A binder for this site on a YceI family protein from Sphingomonadaceae has a mixed surface to cover. Aromatic side chains and exposed backbone lie along the target's strands, among lysines, an arginine and acidic loop residues. The chemical problem is to cover the greasy parts while leaving the charged and polar groups with suitable partners or access to water.

The target's sequence: MSTPRKTLSLSRVVAPAEGPALTGDAQIIAQAVRRKLAITAVYNRTSMVIAPHILYTKHDDLFIDGVVTLRDGKVPAEPKLGTFKLAGLNNVSLTVDSFTVQPFYDPADAKYEGVTVAKVD

The starting design, a 63-residue helical minibinder: MEERVRRVAREYAKFALGWPFEQFFDTILHDVERRYGSVTKEEYREVKRIVRRLYEEYLRAQQ

Predicted complex (target, then binder):
């Protein structure tokens, strides 16, 4: 993947586009987070619908923390915030299905010490 | 390191059946780092090895 070299300003990191590693997937996910819309994706051969709560960096990689609402066609027995490396997500698509922020999501959690690209409000 | 990882992983054990390994690993790693500080490259490999073993153990237990 070819990224625009630091030709973008840091303000683009705040916008839907992410600077040095911008892919269409990162833009889709950032939009989903900001609009509280679910995404569909395949993660390690598992089909998922994910409610992405926060898109952030850690160790120079992009991750999302989100709640899977459908996994291989089945509703999970219990909602749980999980962590997904963005590079492992394939076939990312935005849906029109809105989600509600889960009460166990804590935006002030110390795990989010990296750069936050987008988070639910 | 083993005890730290096992302590964190125990909280996610019931999700092993439904979660792909990489999701399970990244979730546990980030929680280990939240509690105990960032890992080195050597520790990263050690944590992944431990989590893979626990993941397989939890899957077997959940038939």
């Amino acid at each position: 993947m070819s990224t625009p070299r630091k030709t973008l300003s840091l303000s683009r990191v705040v916008a839907p586009a992410e600077g040095p590693a911008l892919t269409g997937d990162a833009q889709i996910i950032a939009q989903a987070v900001r609009r509280k819309l679910a995404i569909t994706a395949v993660y390690n051969r598992t089909s998922m619908v994910i409610a992405p709560h926060i898109l952030y960096t850690k160790h120079d990689d992009l991750f999302i923390d989100g709640v899977v609402t459908l996994r291989d066609g089945k509703v999970p027995a219990e909602p749980k915030l999980g962590t997904f490396k963005l590079a492992g997500l394939n076939n990312v698509s935005l849906t029109v299905d809105s989600f509600t922020v889960q009460p166990f999501y804590d935006p002030a959690d110390a795990k989010y010490e990296g750069v936050t690209v987008a988070k639910v409000d | 390191m083993e005890e730290r990882v096992r302590r964190v992983a125990r909280e996610y054990a019931k999700f092993a059946l439904g979660w792909p390994f990489e999701q399970f690993f990244d979730t546990i790693l980030h929680d280990v780092e939240r509690r105990y500080g960032s890992v080195t490259k050597e520790e990263y490999r050690e944590v992944k090895r431990i989590v893979r073993r626990l993941y397989e153990e939890y899957l077997r237990a959940q038939q």

All structures and binding effects described here came from computed models of the complex, and none was measured.

In the starting model, the binder's first helix lay against the target's Arg71, Glu78 and Lys80. A short loop led into the second helix, which ran from the target's Tyr43 across Phe63 and Thr83 to Lys58 and His59. A script chose the replacements, making each variant from the best design so far.

## Positions 22 and 26

Changing glutamate 22 to aspartate and aspartate 26 to tyrosine was predicted to be strongly beneficial. In the binder's second helix, Glu22 had rested against the target's Tyr43. The shorter Asp22 kept that contact and added a hydrogen bond to the target's Asn44.

A turn further along, Asp26 had held a charge against the target's Phe63 and Thr83. Tyr26 met the same residues and also reached Lys85. An aromatic ring plausibly suits a phenylalanine and a lysine's hydrocarbon stem better than a carboxylate does, though either replacement could have supplied the gain. Both were carried forward.

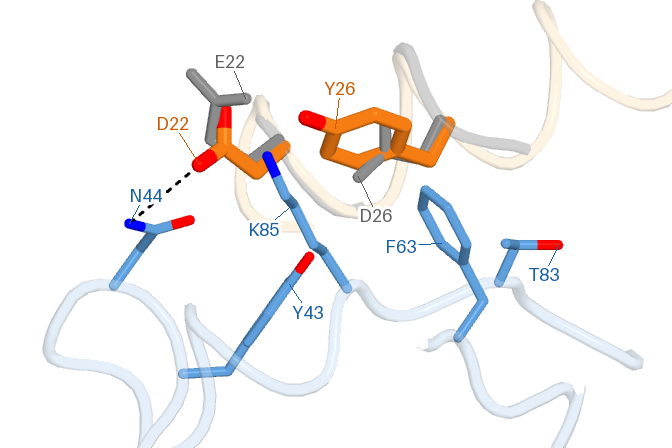
Aspartate 26 to tyrosine and glutamate 22 to aspartate, with old side chains in gray, new ones in orange and the target's Tyr43, Asn44, Phe63, Thr83 and Lys85 in blue. Throughout, dashed lines are the polar contacts of just the one model drawn; some don't hold up in repeat predictions, and the text doesn't count them.

## Positions 14, 33 and 38

Lysine 14 to methionine, glutamate 33 to lysine and serine 38 to isoleucine together had a large deleterious effect on predicted binding. The variant could not be placed reliably on the target, so only the old contacts offer clues. The binder's Lys14 had formed a salt bridge with the target's Glu78, which neutral methionine cannot do. Glu33 had paired with the target's Lys58 and hydrogen bonded to His59, so a lysine there would probably meet repulsion. Ser38, in a loop, had only grazed the target's Glu113.

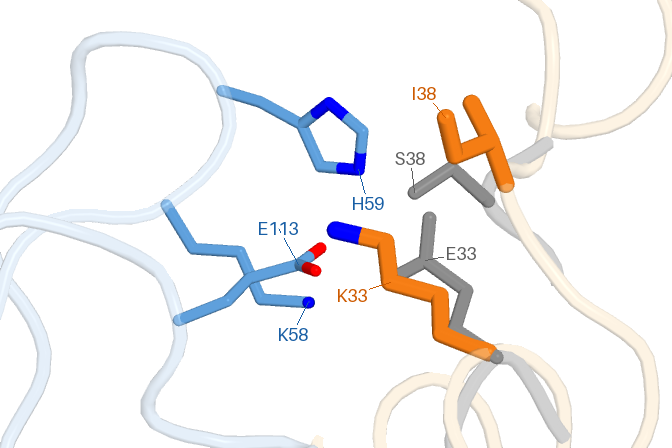
Glutamate 33 to lysine and serine 38 to isoleucine, laid onto the earlier pose beside the target's Lys58, His59 and Glu113.

## Positions 36 and 48

The pairing of tyrosine 36 to phenylalanine with lysine 48 to glutamate was predicted to be neutral. These positions, in the binder's second and third helices, made no consistent contact with the target before or after. That probably explains why losing a hydroxyl and reversing a charge mattered so little. Neither replacement was kept.

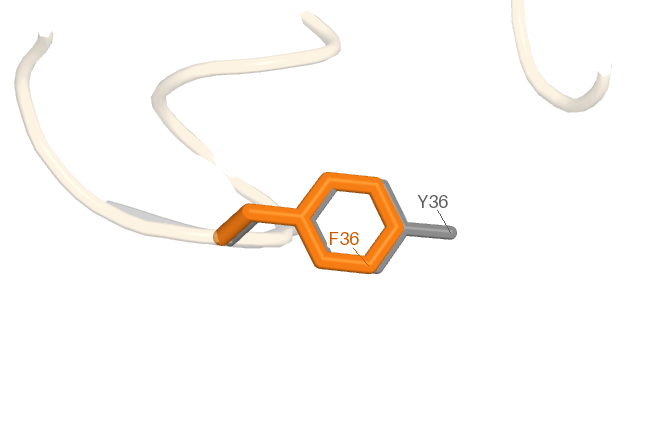
Tyrosine 36 to phenylalanine, with no target residue near enough to be drawn.

## Positions 23, 26 and 33

A variant combining glutamine 23 to glutamate, tyrosine 26 to phenylalanine and glutamate 33 to arginine was predicted to be highly deleterious. Its position on the target was uncertain. The binder's Gln23 had lain against the target's Tyr43 and Phe84, where a charge could be costly to bury. Phe26 kept the ring but lacked the hydroxyl, while Arg33 put a positive charge where the partner of the target's Lys58 had been. Their separate effects could not be told apart.

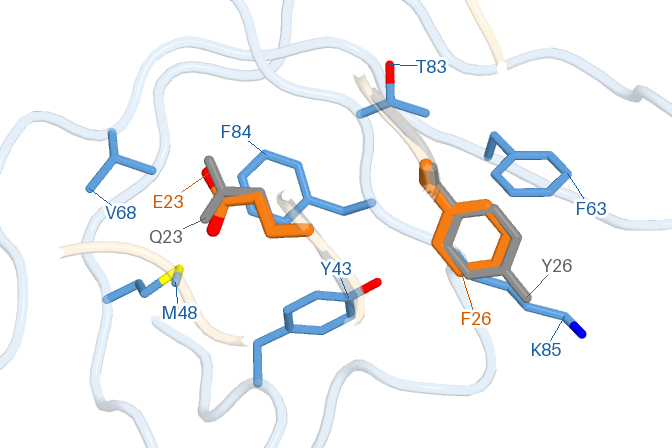
Glutamine 23 to glutamate and tyrosine 26 to phenylalanine, laid onto the earlier pose near the target's Tyr43, Phe63, Thr83, Phe84 and Lys85.

## Positions 31, 34 and 38

Aspartate 31 to glutamate, arginine 34 to glycine and serine 38 to arginine were jointly predicted to be beneficial, by a wide margin. In the second helix, Asp31 had made no lasting target contact. The longer Glu31 reached the target's Lys111 to form a salt bridge, although it also came near the like-charged Asp109. Gly34 gave up the arginine's salt bridge with Asp109 and only brushed the target's Ala110 and Lys111.

In the following binder loop, Arg38 settled against the target's His59, and farther away the binder's Trp19 gained contact with the target's Gly82. Removing the bulky Arg34 may have made room for the new arrangement, but no replacement was tested alone. All three joined Asp22 and Tyr26 in the best design so far.

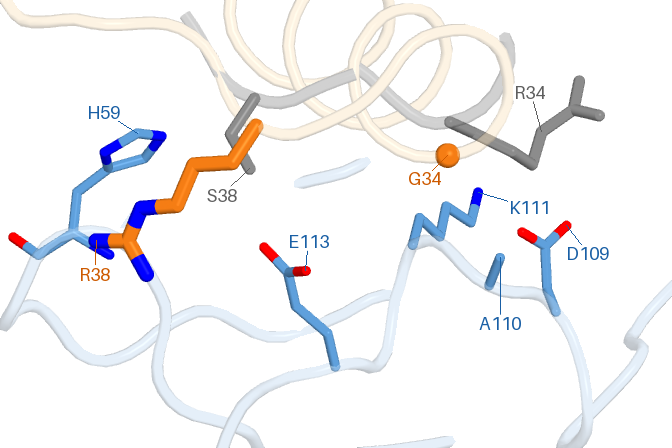
Arginine 34 to glycine and serine 38 to arginine, near the target's His59, Asp109, Ala110, Lys111 and Glu113.

## Positions 15, 22 and 23

For phenylalanine 15 to tyrosine, aspartate 22 to glutamate and glutamine 23 to leucine, the prediction was sharply deleterious. No dependable binding arrangement emerged. In the first helix, Phe15 had leaned on the target's Glu78 and Lys80, where an added hydroxyl might not fit. Returning to Glu22 probably sacrificed the hydrogen bond to the target's Asn44, though the starting design had bound with that glutamate in the model. Leu23 put a branched, nonpolar group where a slender amide had sat.

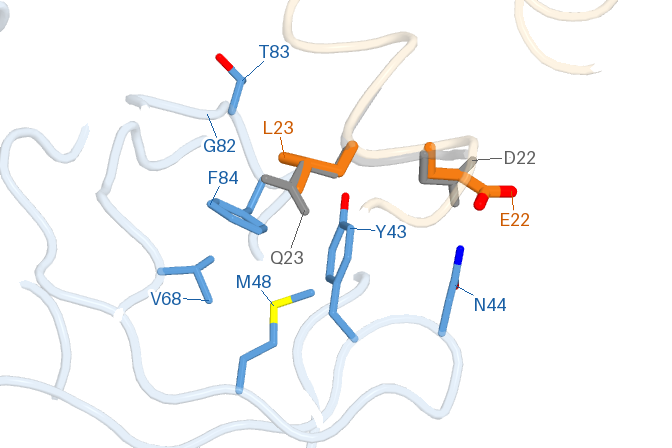
Aspartate 22 to glutamate and glutamine 23 to leucine, laid onto the earlier pose near the target's Tyr43, Asn44 and Phe84.

## Positions 20 and 23

Replacing proline 20 with arginine and glutamine 23 with methionine was predicted to be very deleterious, and left the binder's placement unresolved. Pro20, in the loop between the first two helices, had nestled against the target's Tyr43 and Met48. Arginine would exchange that compact, rigid ring for a flexible charged chain. Methionine might seem well suited to the target's Tyr43 and Phe84, but any advantage over Gln23 was invisible in this pairing.

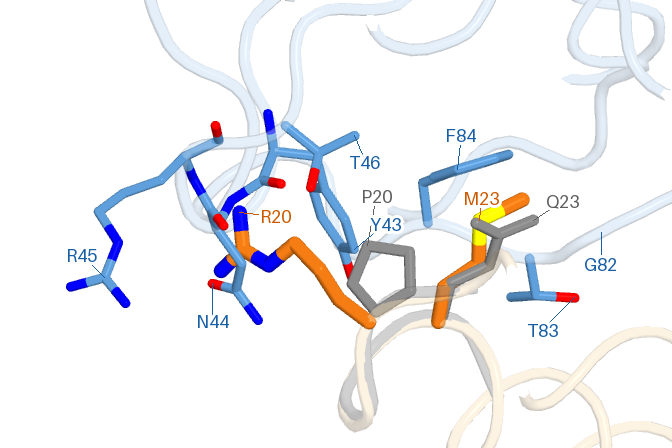
Glutamine 23 to methionine and proline 20 to arginine, laid onto the earlier pose near the target's Tyr43, Asn44, Thr46 and Phe84.

## Positions 19 and 38

Tryptophan 19 to glutamine, with arginine 38 to histidine, was strongly deleterious in the predictions. The models offered no trustworthy complex. The binder's loop residue Trp19 had covered the target's Lys80 and Gly82. A broad ring can lie close over a glycine, which has no side chain in the way, and glutamine would cover less of that surface. The shorter His38 may also have lost the contact with the target's His59.

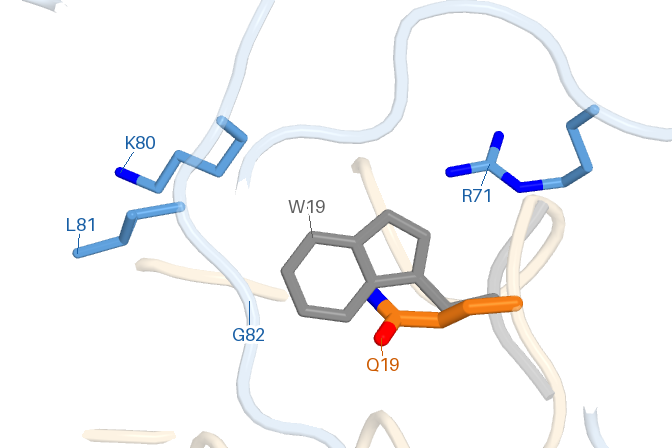
Tryptophan 19 to glutamine, laid onto the earlier pose near the target's Arg71, Lys80, Leu81 and Gly82.

## Positions 14, 20 and 39

A large deleterious effect was predicted for lysine 14 to arginine, proline 20 to valine and valine 39 to arginine. Where this variant would sit remained unclear. Arg14 preserved the charge that had paired with the target's Glu78, and Val39, in a binder loop, had only skimmed the target's His59. Val20 remained nonpolar but lacked proline's constraint on the backbone, so loop shape may have mattered as much as hydrophobic contact.

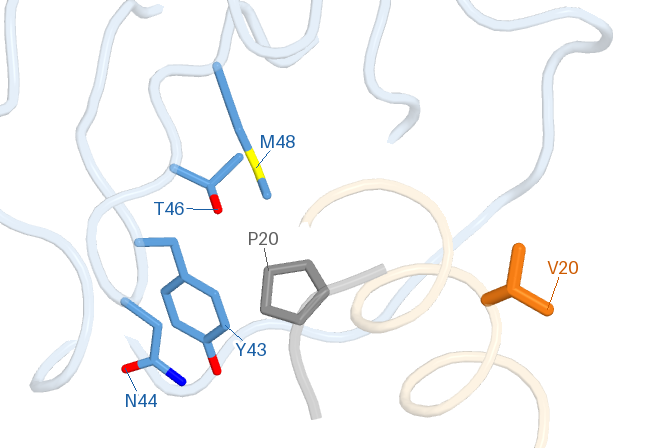
Proline 20 to valine, laid onto the earlier pose beside the target's Tyr43, Asn44, Thr46 and Met48.

## Positions 20, 26 and 29

Together, proline 20 to alanine, tyrosine 26 to arginine and leucine 29 to phenylalanine were predicted to be severely deleterious. The computation found no convincing fit. Ala20 offered less surface to the target's Tyr43 and Met48, and Arg26 would bring a positive charge toward the target's Lys85. Leu29, in the second helix, had no regular target contact, so any effect of enlarging it may have been on the binder's own fold.

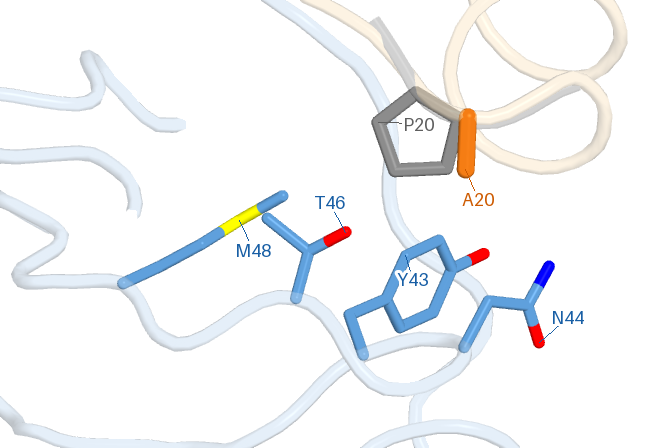
Proline 20 to alanine, laid onto the earlier pose beside the target's Tyr43, Asn44, Thr46 and Met48.

## Positions 34 and 38

The variant with glycine 34 to tyrosine and arginine 38 to asparagine was predicted to be deleterious to a large degree. It still formed a modelled complex. Tyr34 pressed against the target's Ala110 and Lys111, which glycine had only brushed. Asn38 kept the contact with the target's His59 and added a hydrogen bond to Lys58, while the binder's Glu31 no longer sat close to the target's Asp109. These changes look favorable and do not explain the result, a reminder that added contacts need not improve a design.

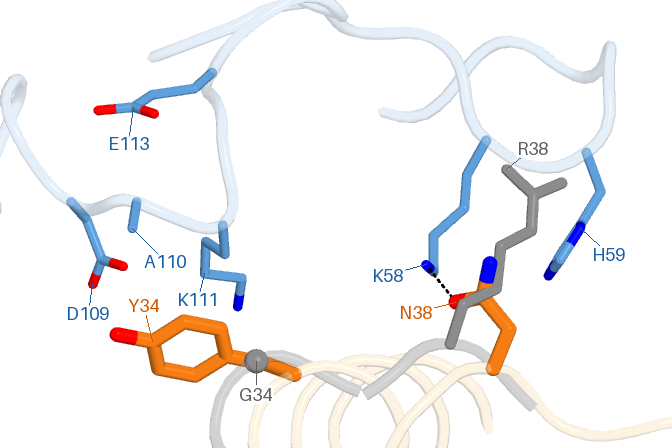
Arginine 38 to asparagine and glycine 34 to tyrosine, near the target's Lys58, His59, Asp109, Ala110 and Lys111.

## Positions 27, 29 and 30

Three replacements in the second helix, threonine 27 to serine, leucine 29 to valine and histidine 30 to glutamine, were predicted to be heavily deleterious. Ser27 kept the hydrogen bond to the backbone of the target's Thr83, and Val29 stayed out of the interface. His30 had hydrogen bonded to the target's Tyr56 while lying against Tyr56, Lys58, Phe63 and Thr83. Gln30 bonded to Tyr56 and Lys58 and reached Lys111, but left Phe63.

Contacts shifted elsewhere too. The binder's Trp19 traded the target's Gly82 for Arg71, and Pro20 lost the target's Tyr43. The binder's Val39 and Tyr44 engaged the target's His59, and Glu31 drew away from Asp109. One reading is that the smaller or more flexible side chains let the binder slide, and the new contacts did not make up for the lost ones.

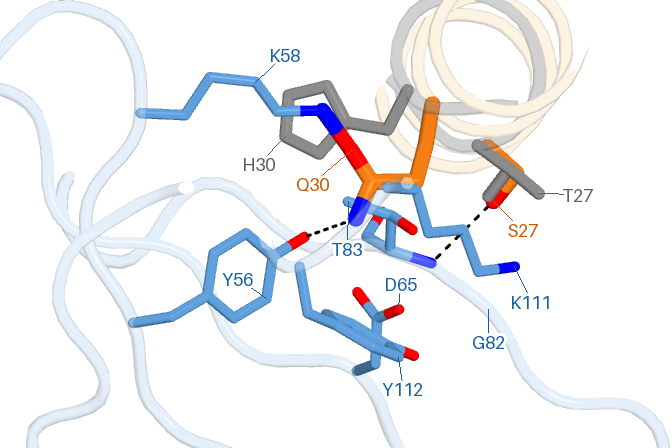
Histidine 30 to glutamine and threonine 27 to serine, near the target's Tyr56, Lys58, Thr83 and Lys111.

## Positions 18 and 29

Predictions for glycine 18 to arginine with leucine 29 to phenylalanine showed a major deleterious effect, with no well-defined complex. Gly18, at the end of the first helix, had hydrogen bonded through its backbone to the target's Arg71. An arginine there would add bulk and like charge, and glycine often allows helix-ending turns that other residues find awkward. Phe29 could also have contributed, having appeared in an earlier deleterious variant.

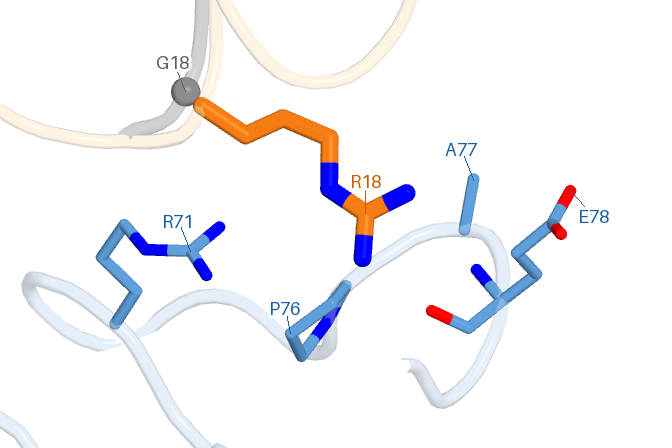
Glycine 18 to arginine, laid onto the earlier pose near the target's Arg71, Pro76, Ala77 and Glu78.

## Positions 15, 23 and 26

Phenylalanine 15 to leucine, glutamine 23 to valine and tyrosine 26 to histidine made a combination predicted to be strongly deleterious. The binder found no settled position. Each replacement shrank a contacting side chain: Phe15 had met the target's Glu78 and Lys80, Gln23 its Tyr43 and Phe84, and Tyr26 its Phe63, Thr83 and Lys85. Gaps may therefore have opened along the interface.

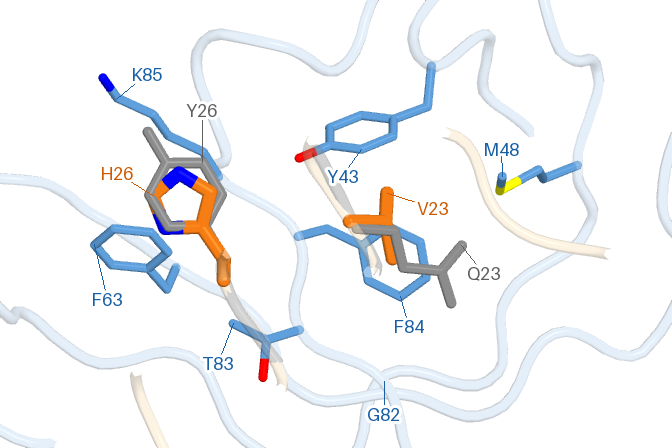
Tyrosine 26 to histidine and glutamine 23 to valine, laid onto the earlier pose near the target's Tyr43, Phe63, Thr83, Phe84 and Lys85.

## Positions 15, 34 and 39

With phenylalanine 15 to lysine, glycine 34 to asparagine and valine 39 to serine, the predicted effect was deleterious and large. The modelled placement was unreliable. Lys15 might have paired with the target's Glu78, but it would also neighbor Lys80, and it lacked the flat ring that had covered both. The binder's Gly34 and Val39 had made only glancing contacts, which say little about their part.

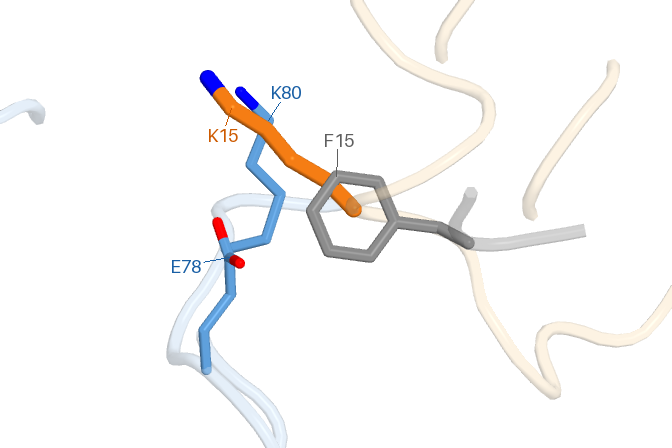
Phenylalanine 15 to lysine, laid onto the earlier pose beside the target's Glu78 and Lys80.

## Positions 26 and 33

Tyrosine 26 to tryptophan and glutamate 33 to tyrosine were together predicted to be highly deleterious, yielding no credible complex. Tryptophan may have been too wide for the space Tyr26 filled against the target's Phe63 and Thr83. Tyr33 could not maintain the salt bridge with the target's Lys58, and that loss offers an equally plausible explanation.

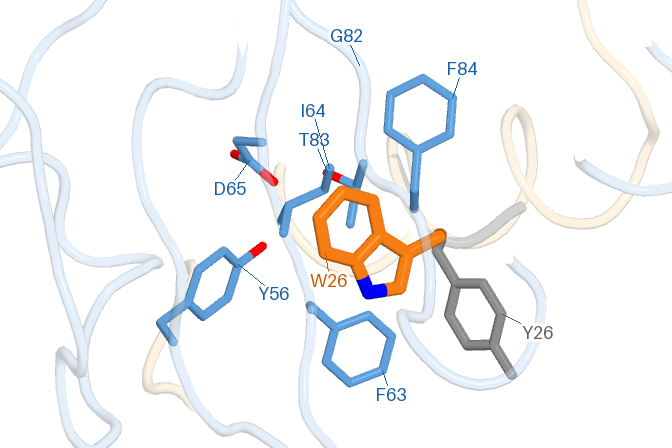
Tyrosine 26 to tryptophan, laid onto the earlier pose near the target's Tyr56, Phe63, Thr83 and Phe84.

## Positions 12 and 33

The prediction for tyrosine 12 to valine with glutamate 33 to arginine was strongly deleterious, and the binder's location was again in doubt. Tyr12, in the first helix, had rested on the target's Lys80, which valine might be too short to reach. Arg33 would face the target's Lys58 with a like charge. Every variant lacking Glu33 fared badly, which suggests that the acid mattered, although it was never replaced alone.

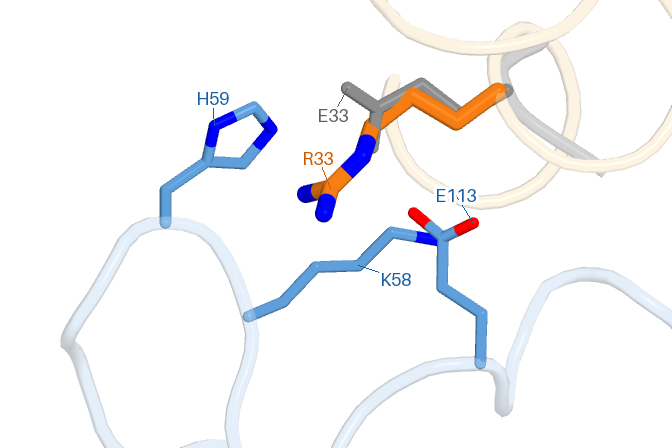
Glutamate 33 to arginine, laid onto the earlier pose near the target's Lys58, His59 and Glu113.

## What the predictions favor

The best design overall carried glutamate 22 to aspartate, aspartate 26 to tyrosine, aspartate 31 to glutamate, arginine 34 to glycine and serine 38 to arginine. It was predicted to bind far better than the starting design, and its interface was modelled with confidence.

Its sequence: MEERVRRVAREYAKFALGWPFDQFFYTILHEVEGRYGRVTKEEYREVKRIVRRLYEEYLRAQQ

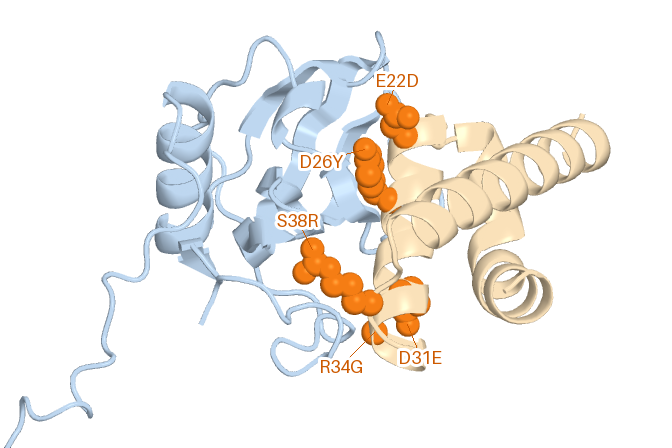
The whole final complex, with the target in pale blue, the binder in pale orange and side chains that differ from the start as orange spheres.

Because replacements came in groups, the preference at any single position is an inference. At one end of the site, the predictions favor aromatic binder residues at 12, 15 and 19 around the target's Lys80, with Lys14 opposite the target's Glu78. They favor Gly18 offering its backbone to the target's Arg71, and a rigid Pro20 against the target's Tyr43 and Met48.

Along the second helix, they favor a short acid at 22 for the target's Asn44, a neutral amide at 23 beside Tyr43 and Phe84, and tyrosine at 26 over Phe63. The binder's Thr27 bonds to the backbone of the target's Thr83, and His30 combines ring contact with a hydrogen bond to the target's Tyr56. At the far end, the models prefer acids at 31 and 33 for the target's Lys111 and Lys58, glycine at 34, and arginine at 38 against the target's His59.

The predictions argue against placing positive charges opposite the target's Lys58, Arg71, Lys80 or Lys85, altering the binder's glycine, tryptophan and proline at 18 to 20, and resizing the aromatic side chains that already fit.